Interviewer: Which residue stands out at this site?

Designer: A tyrosine on one of the target's strands. The starting binder's first helix rests against its ring and hydrogen-bonds to its backbone.

Interviewer: The target is a YxeA family protein from Peptostreptococcaceae, possibly just one domain of it: MRTSIRTDKYFVKIEQDGVIENNKEKNPWIYKYETTAYNKKGKSIKVSFYADKNLKKGAYICVHVGGTGEKKDIYGVDSFEEVNINDVPKLAKEELDMK

The starting design is a 74-residue minibinder: SKKLSSPQALMYNLVMNFRNKIEDRIKEASPAIIRRLIREARRLRRRLLRAAKTPRQRRMARRSYRRLLRMIRQ

Co-folded model of the target and the binder:
């Protein structure tokens, strides 16, 4: 029997405006983000996710990613929450702040 | 404190992720794959209804489910 999808935590930093996508469901605007996310061990993946508002630049986001056991070019995000910088694991923060 | 994504964003992400899964899997649309996708769509409907906070969002969840079923069965 197949059960609920398990997710892994990754972290992103918002550095660009989301790309606006008109949606046919009469919602006003959906903002798409595609970026690199890092987990607590510093491992990176590419993710894409959607927000119903443009997220503030500099914000740290925890993304919950399903299916990371399969190798993909880009992973969809199930859910996300904005987090304080102190909630970002050290190795992920080091990668996110590297420029 | 932390700010969770809105119910609308959560629901939209879940639907878009499943739509991509259908598109990838429907290319090998055996009866077994179709039955599995329908079961997963029913589980997704329950997740969407749990995430929905308003009657409008519940209508959106039901509409999304019907569209996903049409994608699986075409």
């Amino acid at each position: 029997m197949r059960t609920s999808i398990r997710t892994d935590k990754y972290f992103v930093k918002i550095e660009q405006d989301g790309v606006i996508e008109n949606n046919k469901e009469k919602n006003p605007w959906i903002y798409k983000y595609e970026t690199t996310a890092y987990n607590k061990k510093g491992k990176s993946i590419k993710v894409s996710f959607y927000a119903d508002k443009n997220l503030k630049k500099g914000a740290y986001i925890c993304v919950h990613v399903g299916g990371t056991g399969e190798k993909k070019d880009i992973y969809g995000v199930d859910s996300f929450e904005e987090v304080n910088i102190n909630d970002v694991p050290k190795l992920a923060k080091e990668e996110l702040d590297m420029k | 404190s932390k700010k969770l994504s809105s119910p609308q964003a959560l629901m939209y992400n879940l639907v878009m992720n499943f739509r991509n899964k259908i598109e990838d899997r429907i290319k090998e649309a055996s009866p077994a794959i179709i039955r599995r996708l329908i079961r997963e769509a029913r589980r997704l409907r329950r997740r969407l209804l749990r995430a929905a906070k308003t009657p409008r969002q519940r209508r959106m969840a039901r509409r999304s489910y019907r569209r996903l079923l049409r994608m699986i069965r075409q």

What is the evidence?

Designer: Nothing is measured in a lab; every structure and every outcome comes from a prediction. That tyrosine is target Y50. Mutations are always in the binder, and each candidate is compared with the reference, the best design so far.

Interviewer: What does Q8R do, in the first helix?

Designer: Predicted affinity rises, and this becomes the reference. The glutamine only grazes target D52, while the arginine packs against target I30. Its longer reach probably helps, and a positive charge should suit the nearby aspartate.

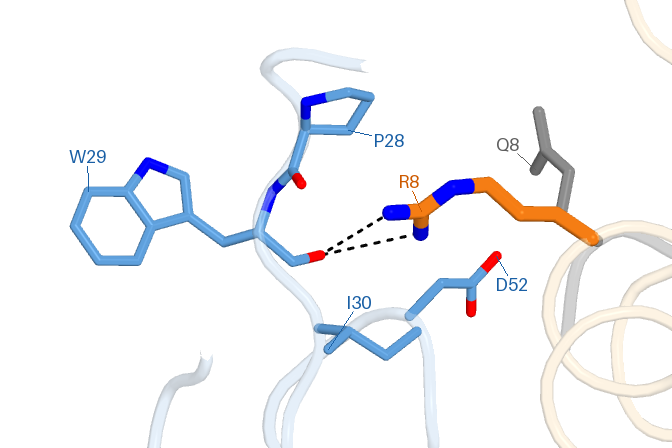
Q8R near target P28, W29, I30 and D52, with the old side chain gray, the new one orange and target residues blue. These views use one predicted model apiece and draw its polar contacts as dashes; the text counts only contacts that most of the models share.

Interviewer: And L4Y in the N-terminal loop, with L14A in the first helix?

Designer: Computed binding goes down sharply. The leucines lay against target E81 and D78; now the tyrosine just brushes target F80 and the alanine has no lasting contact. Binder K3 also loses its backbone hydrogen bond to target E82, and binder R47 its salt bridge to D78. Either mutation could be responsible.

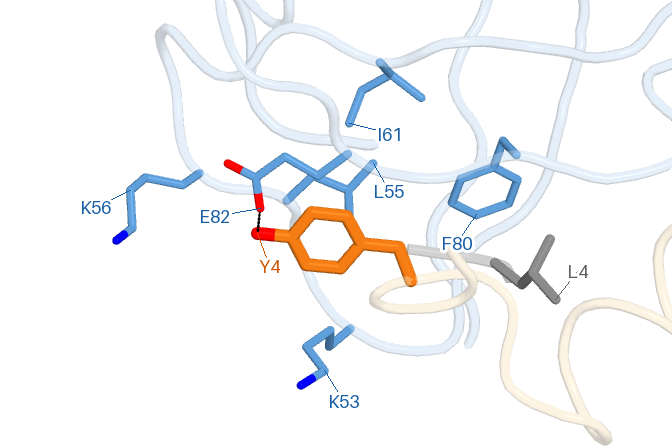
L4Y near target K53, L55, F80 and E82, with the old binder laid onto the new pose.

Interviewer: What about K3N with L4S, both in that loop?

Designer: The pair scores above the reference and joins Q8R. The lysine made a backbone hydrogen bond to target E82. The asparagine nestles against target L55 and E82, hydrogen-bonding to E82 and the backbone of target K56. The serine keeps the leucine's contact with target E81 and adds a bond to the E82 backbone. Small polar residues seem to fit this strand edge, though the credit can't be divided.

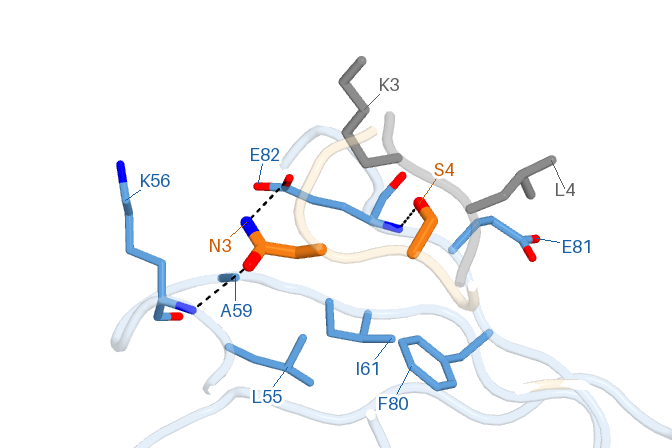
K3N and L4S near target L55, K56, E81 and E82, with the old binder laid onto the new pose.

Interviewer: How does Y12E fare, in the first helix?

Designer: Predicted affinity falls. The tyrosine lies against target I30 and Y50. Glutamate keeps I30 and reaches target K26, but leaves Y50. A charged group is probably a poor substitute for a ring on this largely nonpolar patch.

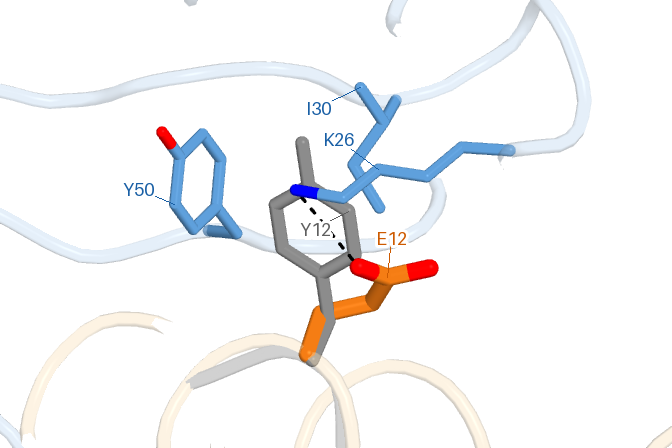
Y12E beside target K26, I30 and Y50.

Interviewer: Then S4K, with A9F in the first helix?

Designer: It scores far below the reference. The model no longer places the binder with confidence, so there are no new contacts to read. The alanine sat lightly against target Y50, A51 and D52, where phenylalanine may not fit, but replacing the serine that bonds to target E82 could matter too.

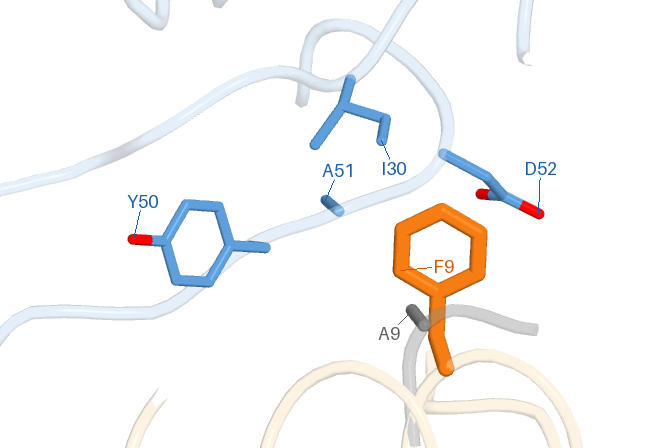
A9F near target I30, Y50, A51 and D52.

Interviewer: What happens with R47V, in the second helix?

Designer: Computed binding holds about level, so the reference stays. The arginine touches target I5 and forms a salt bridge with target D78, whereas valine only skims target T3. Binder S1 picks up a hydrogen bond to target E82. The bridge appears dispensable here.

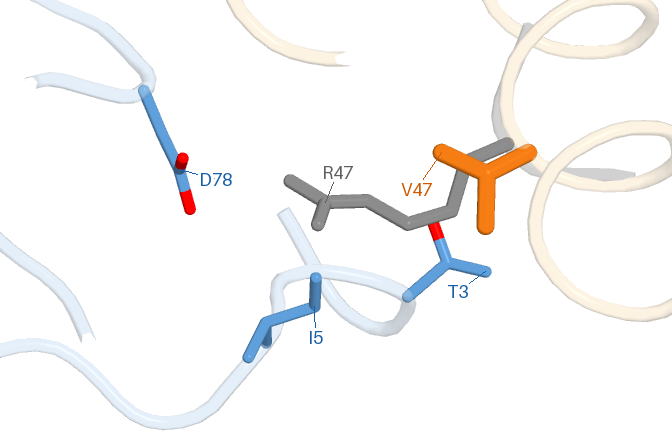
R47V with target T3, I5 and D78.

Interviewer: And N3R together with S4Y?

Designer: Predicted affinity falls steeply. Arginine makes a salt bridge and a backbone bond with target E82, but gives up the asparagine's contacts with target L55 and K56 and brings positive charge close to target K53. Tyrosine stays against target E81 without the serine's bond to E82. Repulsion and lost hydrogen bonds may both contribute.

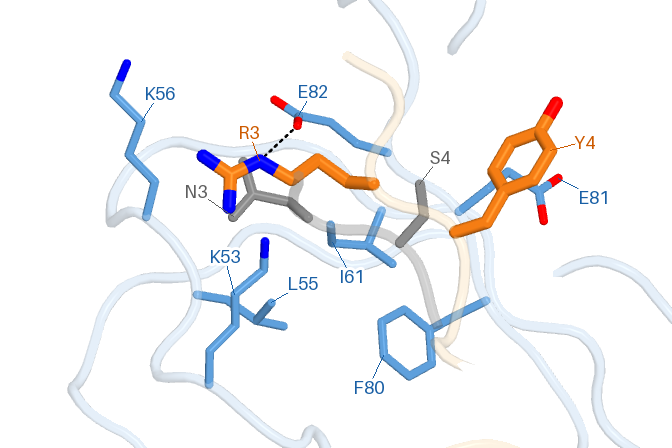
N3R and S4Y near target K53, L55, K56, E81 and E82.

Interviewer: What if S4Y comes with R56A, in the third helix?

Designer: That scores below the reference. The tyrosine again touches target E81 and lacks the bond to the E82 backbone. The arginine had only a glancing contact with target N27, and alanine has no steady one, so I suspect the tyrosine, without proof.

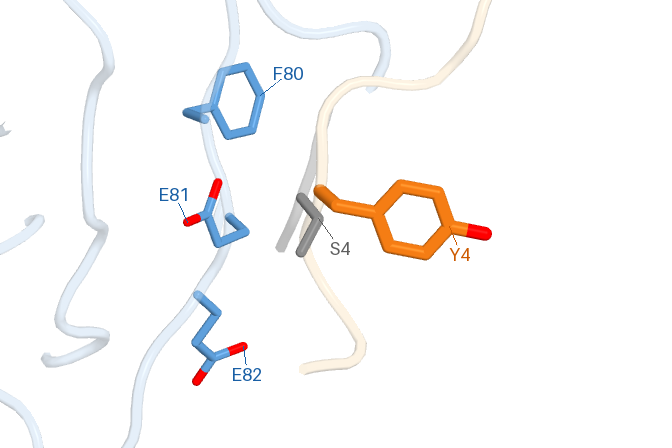
S4Y against target F80, E81 and E82.

Interviewer: How about R8K, with R43I in the second helix?

Designer: Predicted affinity is essentially unchanged, and neither is kept. By now, binder R8 hydrogen-bonds to the backbone of target P28 and W29 and touches target D52; lysine retains only D52. Position 43 goes from no steady contact to resting on target T3, which binder R46 and R50 also engage. Gains may offset losses, or the positive charge at 8 may be enough.

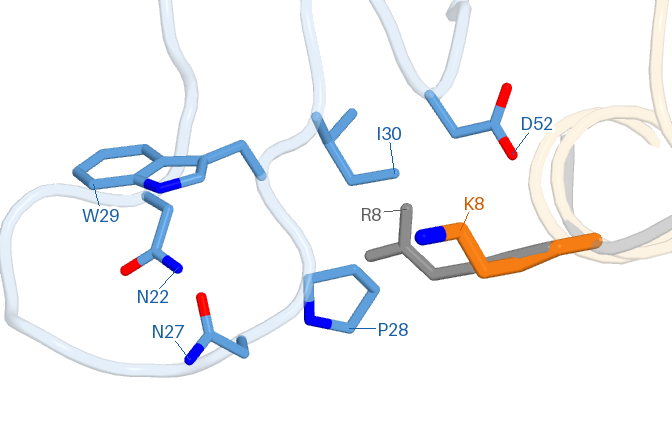
R8K near target P28, W29, I30 and D52.

Interviewer: And S4L combined with Y12H?

Designer: Computed binding drops a long way. Histidine still meets target I30 and Y50, with a smaller, more polar ring. Leucine lies against target F80 and E82 in place of the serine's E81 contact and E82 hydrogen bond. The loop seems to shift: binder N3 and S5 lose packing on E82 and F80, while binder S1 reaches target V83 and binder K2 bonds to the E82 backbone. The two effects can't be separated.

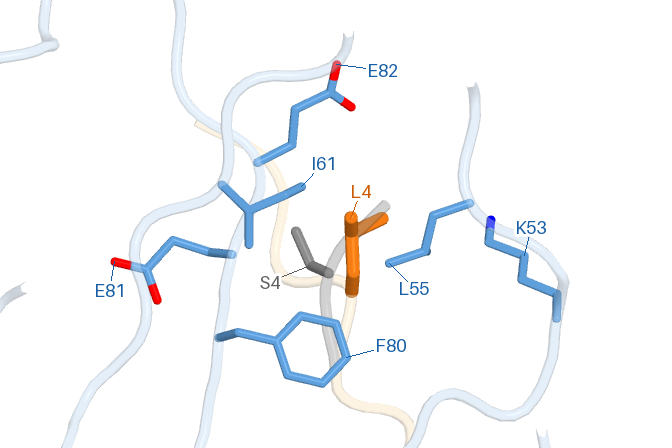
S4L near target K53, L55, F80, E81 and E82.

Interviewer: What does S4Y do alongside R8A?

Designer: Predicted affinity falls. Alanine hardly reaches target D52 and cannot make the arginine's bonds to the target P28 and W29 backbone. Tyrosine lacks the serine's bond to target E82, although binder N3 gains a backbone bond there. Both mutations remove plausible anchors.

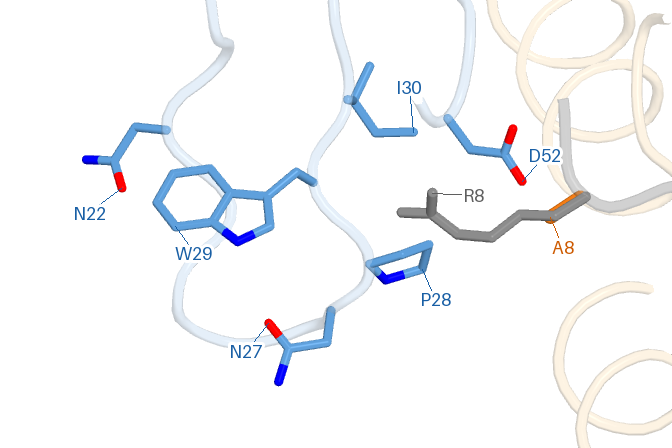
R8A near target P28, W29, I30 and D52.

Interviewer: What about L10I, in the first helix?

Designer: It scores above the reference and is carried forward. Both side chains pack against target S79, and binder R8 even loses its bond to the target W29 backbone, so the contacts don't explain the gain. Isoleucine branches closer to the backbone, which may fit this spot better.

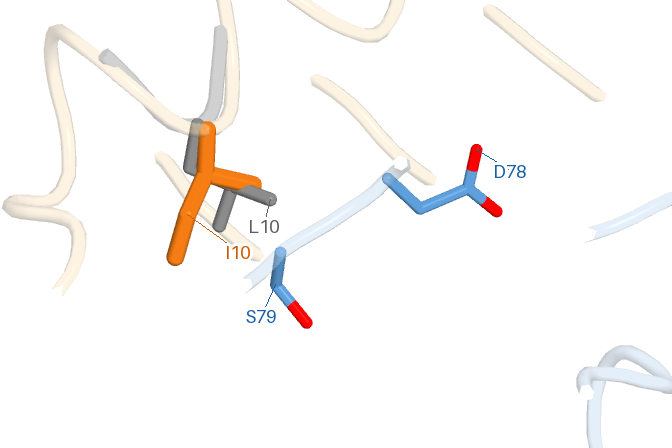
L10I beside target D78 and S79.

Interviewer: And S4Y with M16R, in the first helix?

Designer: Computed binding goes down by a wide margin. Arginine keeps the methionine's contact with target Y50 and adds a salt bridge to target E21. Tyrosine again lacks the bond to target E82, and binder N3 trades its bond to the target K56 backbone for one to the E82 backbone. The new bridge doesn't rescue the pair, and charge beside Y50 may itself be costly.

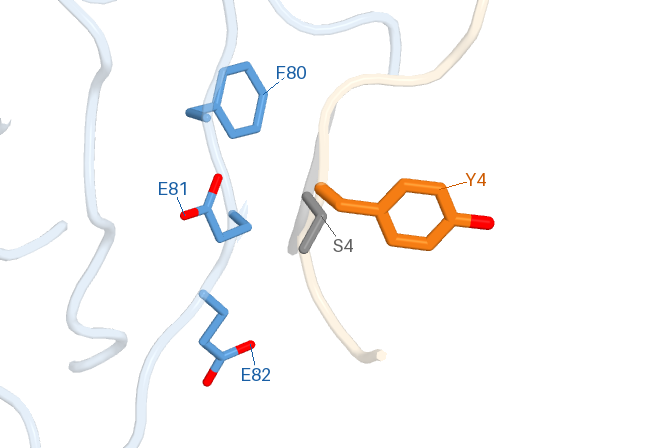
S4Y with target F80, E81 and E82.

Interviewer: How does N17H do, further along that helix?

Designer: Predicted affinity falls heavily. Asparagine sits against target G76 and hydrogen-bonds to target D78 and the backbone of target V77. Histidine keeps G76 but bonds to the backbone of target S48 instead. Binder R8 also loses the salt bridge it now makes with target D52, and new contacts from binder S1 and N13 don't compensate. The compact amide seems to have a geometry the ring can't copy.

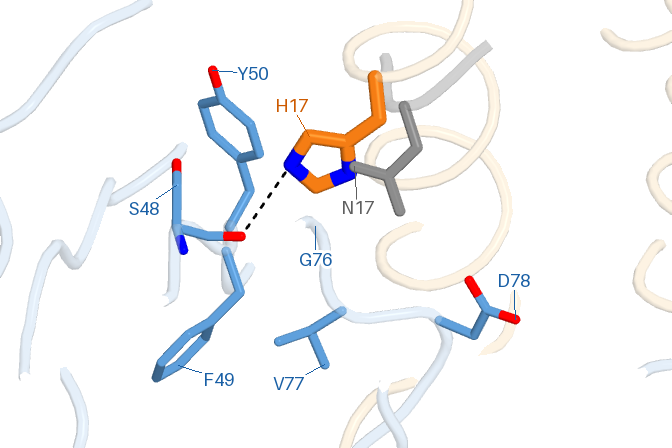
N17H among target S48, G76, V77 and D78.

Interviewer: And I10P?

Designer: It scores far below the reference. Isoleucine rested on target S79, but with proline there is no reliable pose to inspect. Proline lacks a backbone NH and restricts the chain, so it may distort the helix that faces the target.

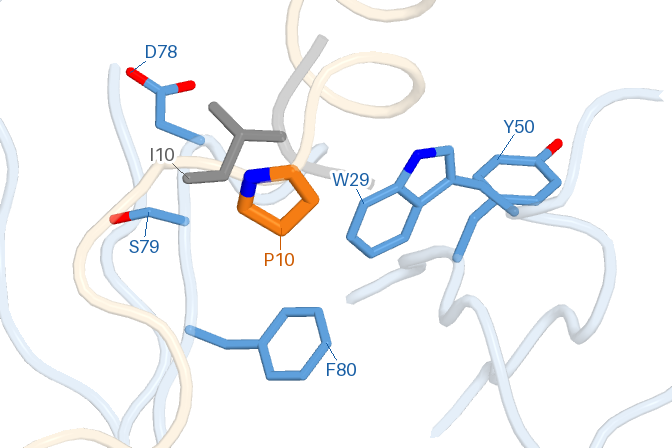
I10P near target W29, Y50, D78, S79 and F80.

Interviewer: What does S1W do at the tip of the loop?

Designer: Computed binding goes down. Serine hydrogen-bonds to target K53, while tryptophan only brushes target E82, though binder N3 gains a backbone bond to E82. The large ring apparently finds too little surface to repay the lost bond.

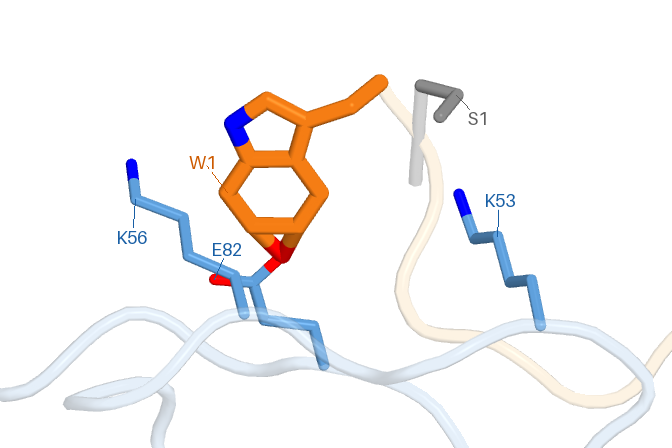
S1W near target K53, K56 and E82.

Interviewer: And N3W with R8L?

Designer: Predicted affinity falls. Tryptophan spreads over target K53, L55, I61, F80 and E82 and still bonds to E82, but loses the asparagine's bond to target K56. Leucine gives up the arginine's contact with target P28 and its salt bridge to target D52. Binder K2 moves from K53 to target V83 and D87, while binder S4 and I10 lose their holds on E82 and target S79. Broader packing at 3 isn't enough in this pairing, though the leucine could be masking a benefit.

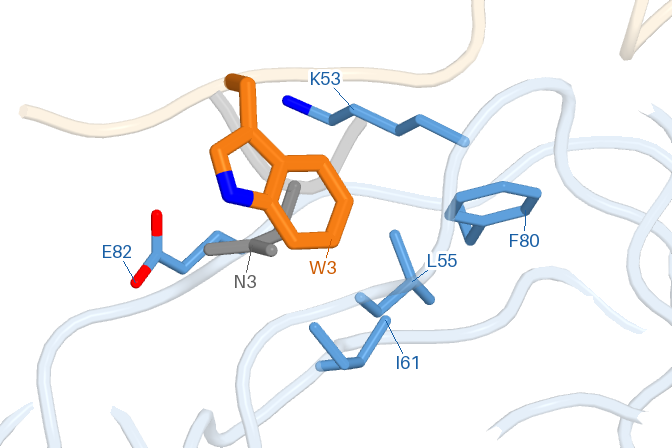
N3W near target K53, L55, I61, F80 and E82, with the old binder laid onto the new pose.

Interviewer: How does I10M compare?

Designer: It scores below the reference. Methionine touches target S79 just as isoleucine does, and binder R8 gains contact with target I30, so the contacts offer no explanation. A flexible, unbranched chain may sit less snugly.

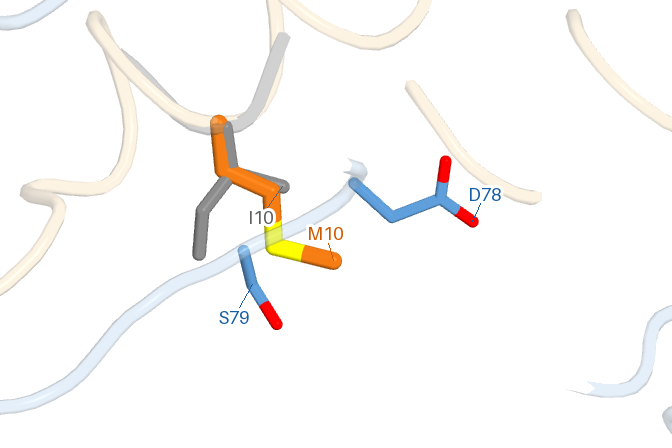
I10M beside target D78 and S79.

Interviewer: And I10V?

Designer: Computed binding is about the same, and isoleucine stays. Valine also packs against target S79. Both branch at the beta carbon, unlike leucine and methionine, which suggests that this shape matters more than length.

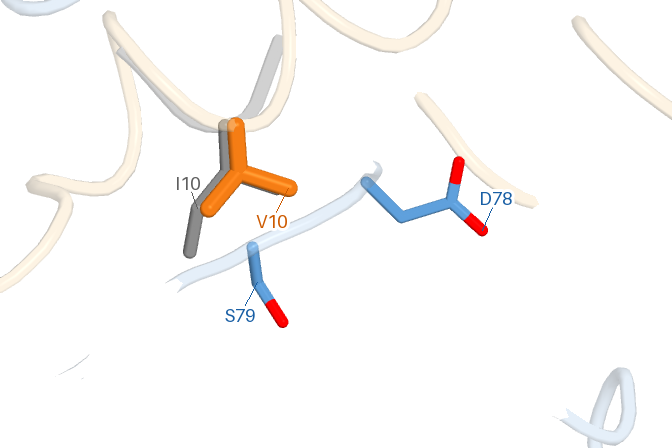
I10V beside target D78 and S79.

Interviewer: Which design comes out best overall?

Designer: The one carrying K3N, L4S, Q8R and L10I. Its modelled interface is confident, and its predicted affinity is far above the start's.

Its sequence is: SKNSSSPRAIMYNLVMNFRNKIEDRIKEASPAIIRRLIREARRLRRRLLRAAKTPRQRRMARRSYRRLLRMIRQ

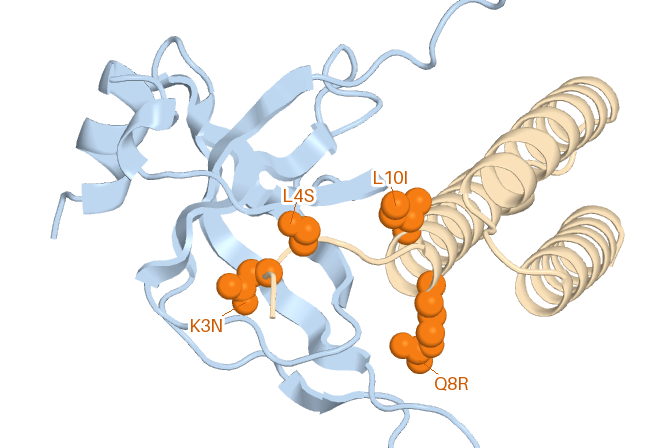
The final complex, with the target pale blue, the binder pale orange and side chains that differ from the start as orange spheres.

Interviewer: So what does this target want from a binder?

Designer: The predictions favor a polar N-terminal loop running along target F80 to E82, with serine at binder position 1, asparagine at 3 and serine at 4, while binder S5 pairs with the F80 backbone. In the first helix, they favor a long, positive side chain at 8 near target D52, isoleucine or valine at 10 against target S79, tyrosine at 12 over target I30 and Y50, and asparagine at 17 for target V77 and D78. Binder N13 and M16 complete the contact with Y50, though neither is tested alone. The salt bridge from binder R47 looks optional.

They disfavor tryptophan at 1, proline or methionine at 10, glutamate at 12 and histidine at 17. Every candidate that puts a larger residue at 4 also scores lower, though always alongside another mutation. An added salt bridge or broader packing is no assurance of better predicted binding when existing hydrogen bonds are lost.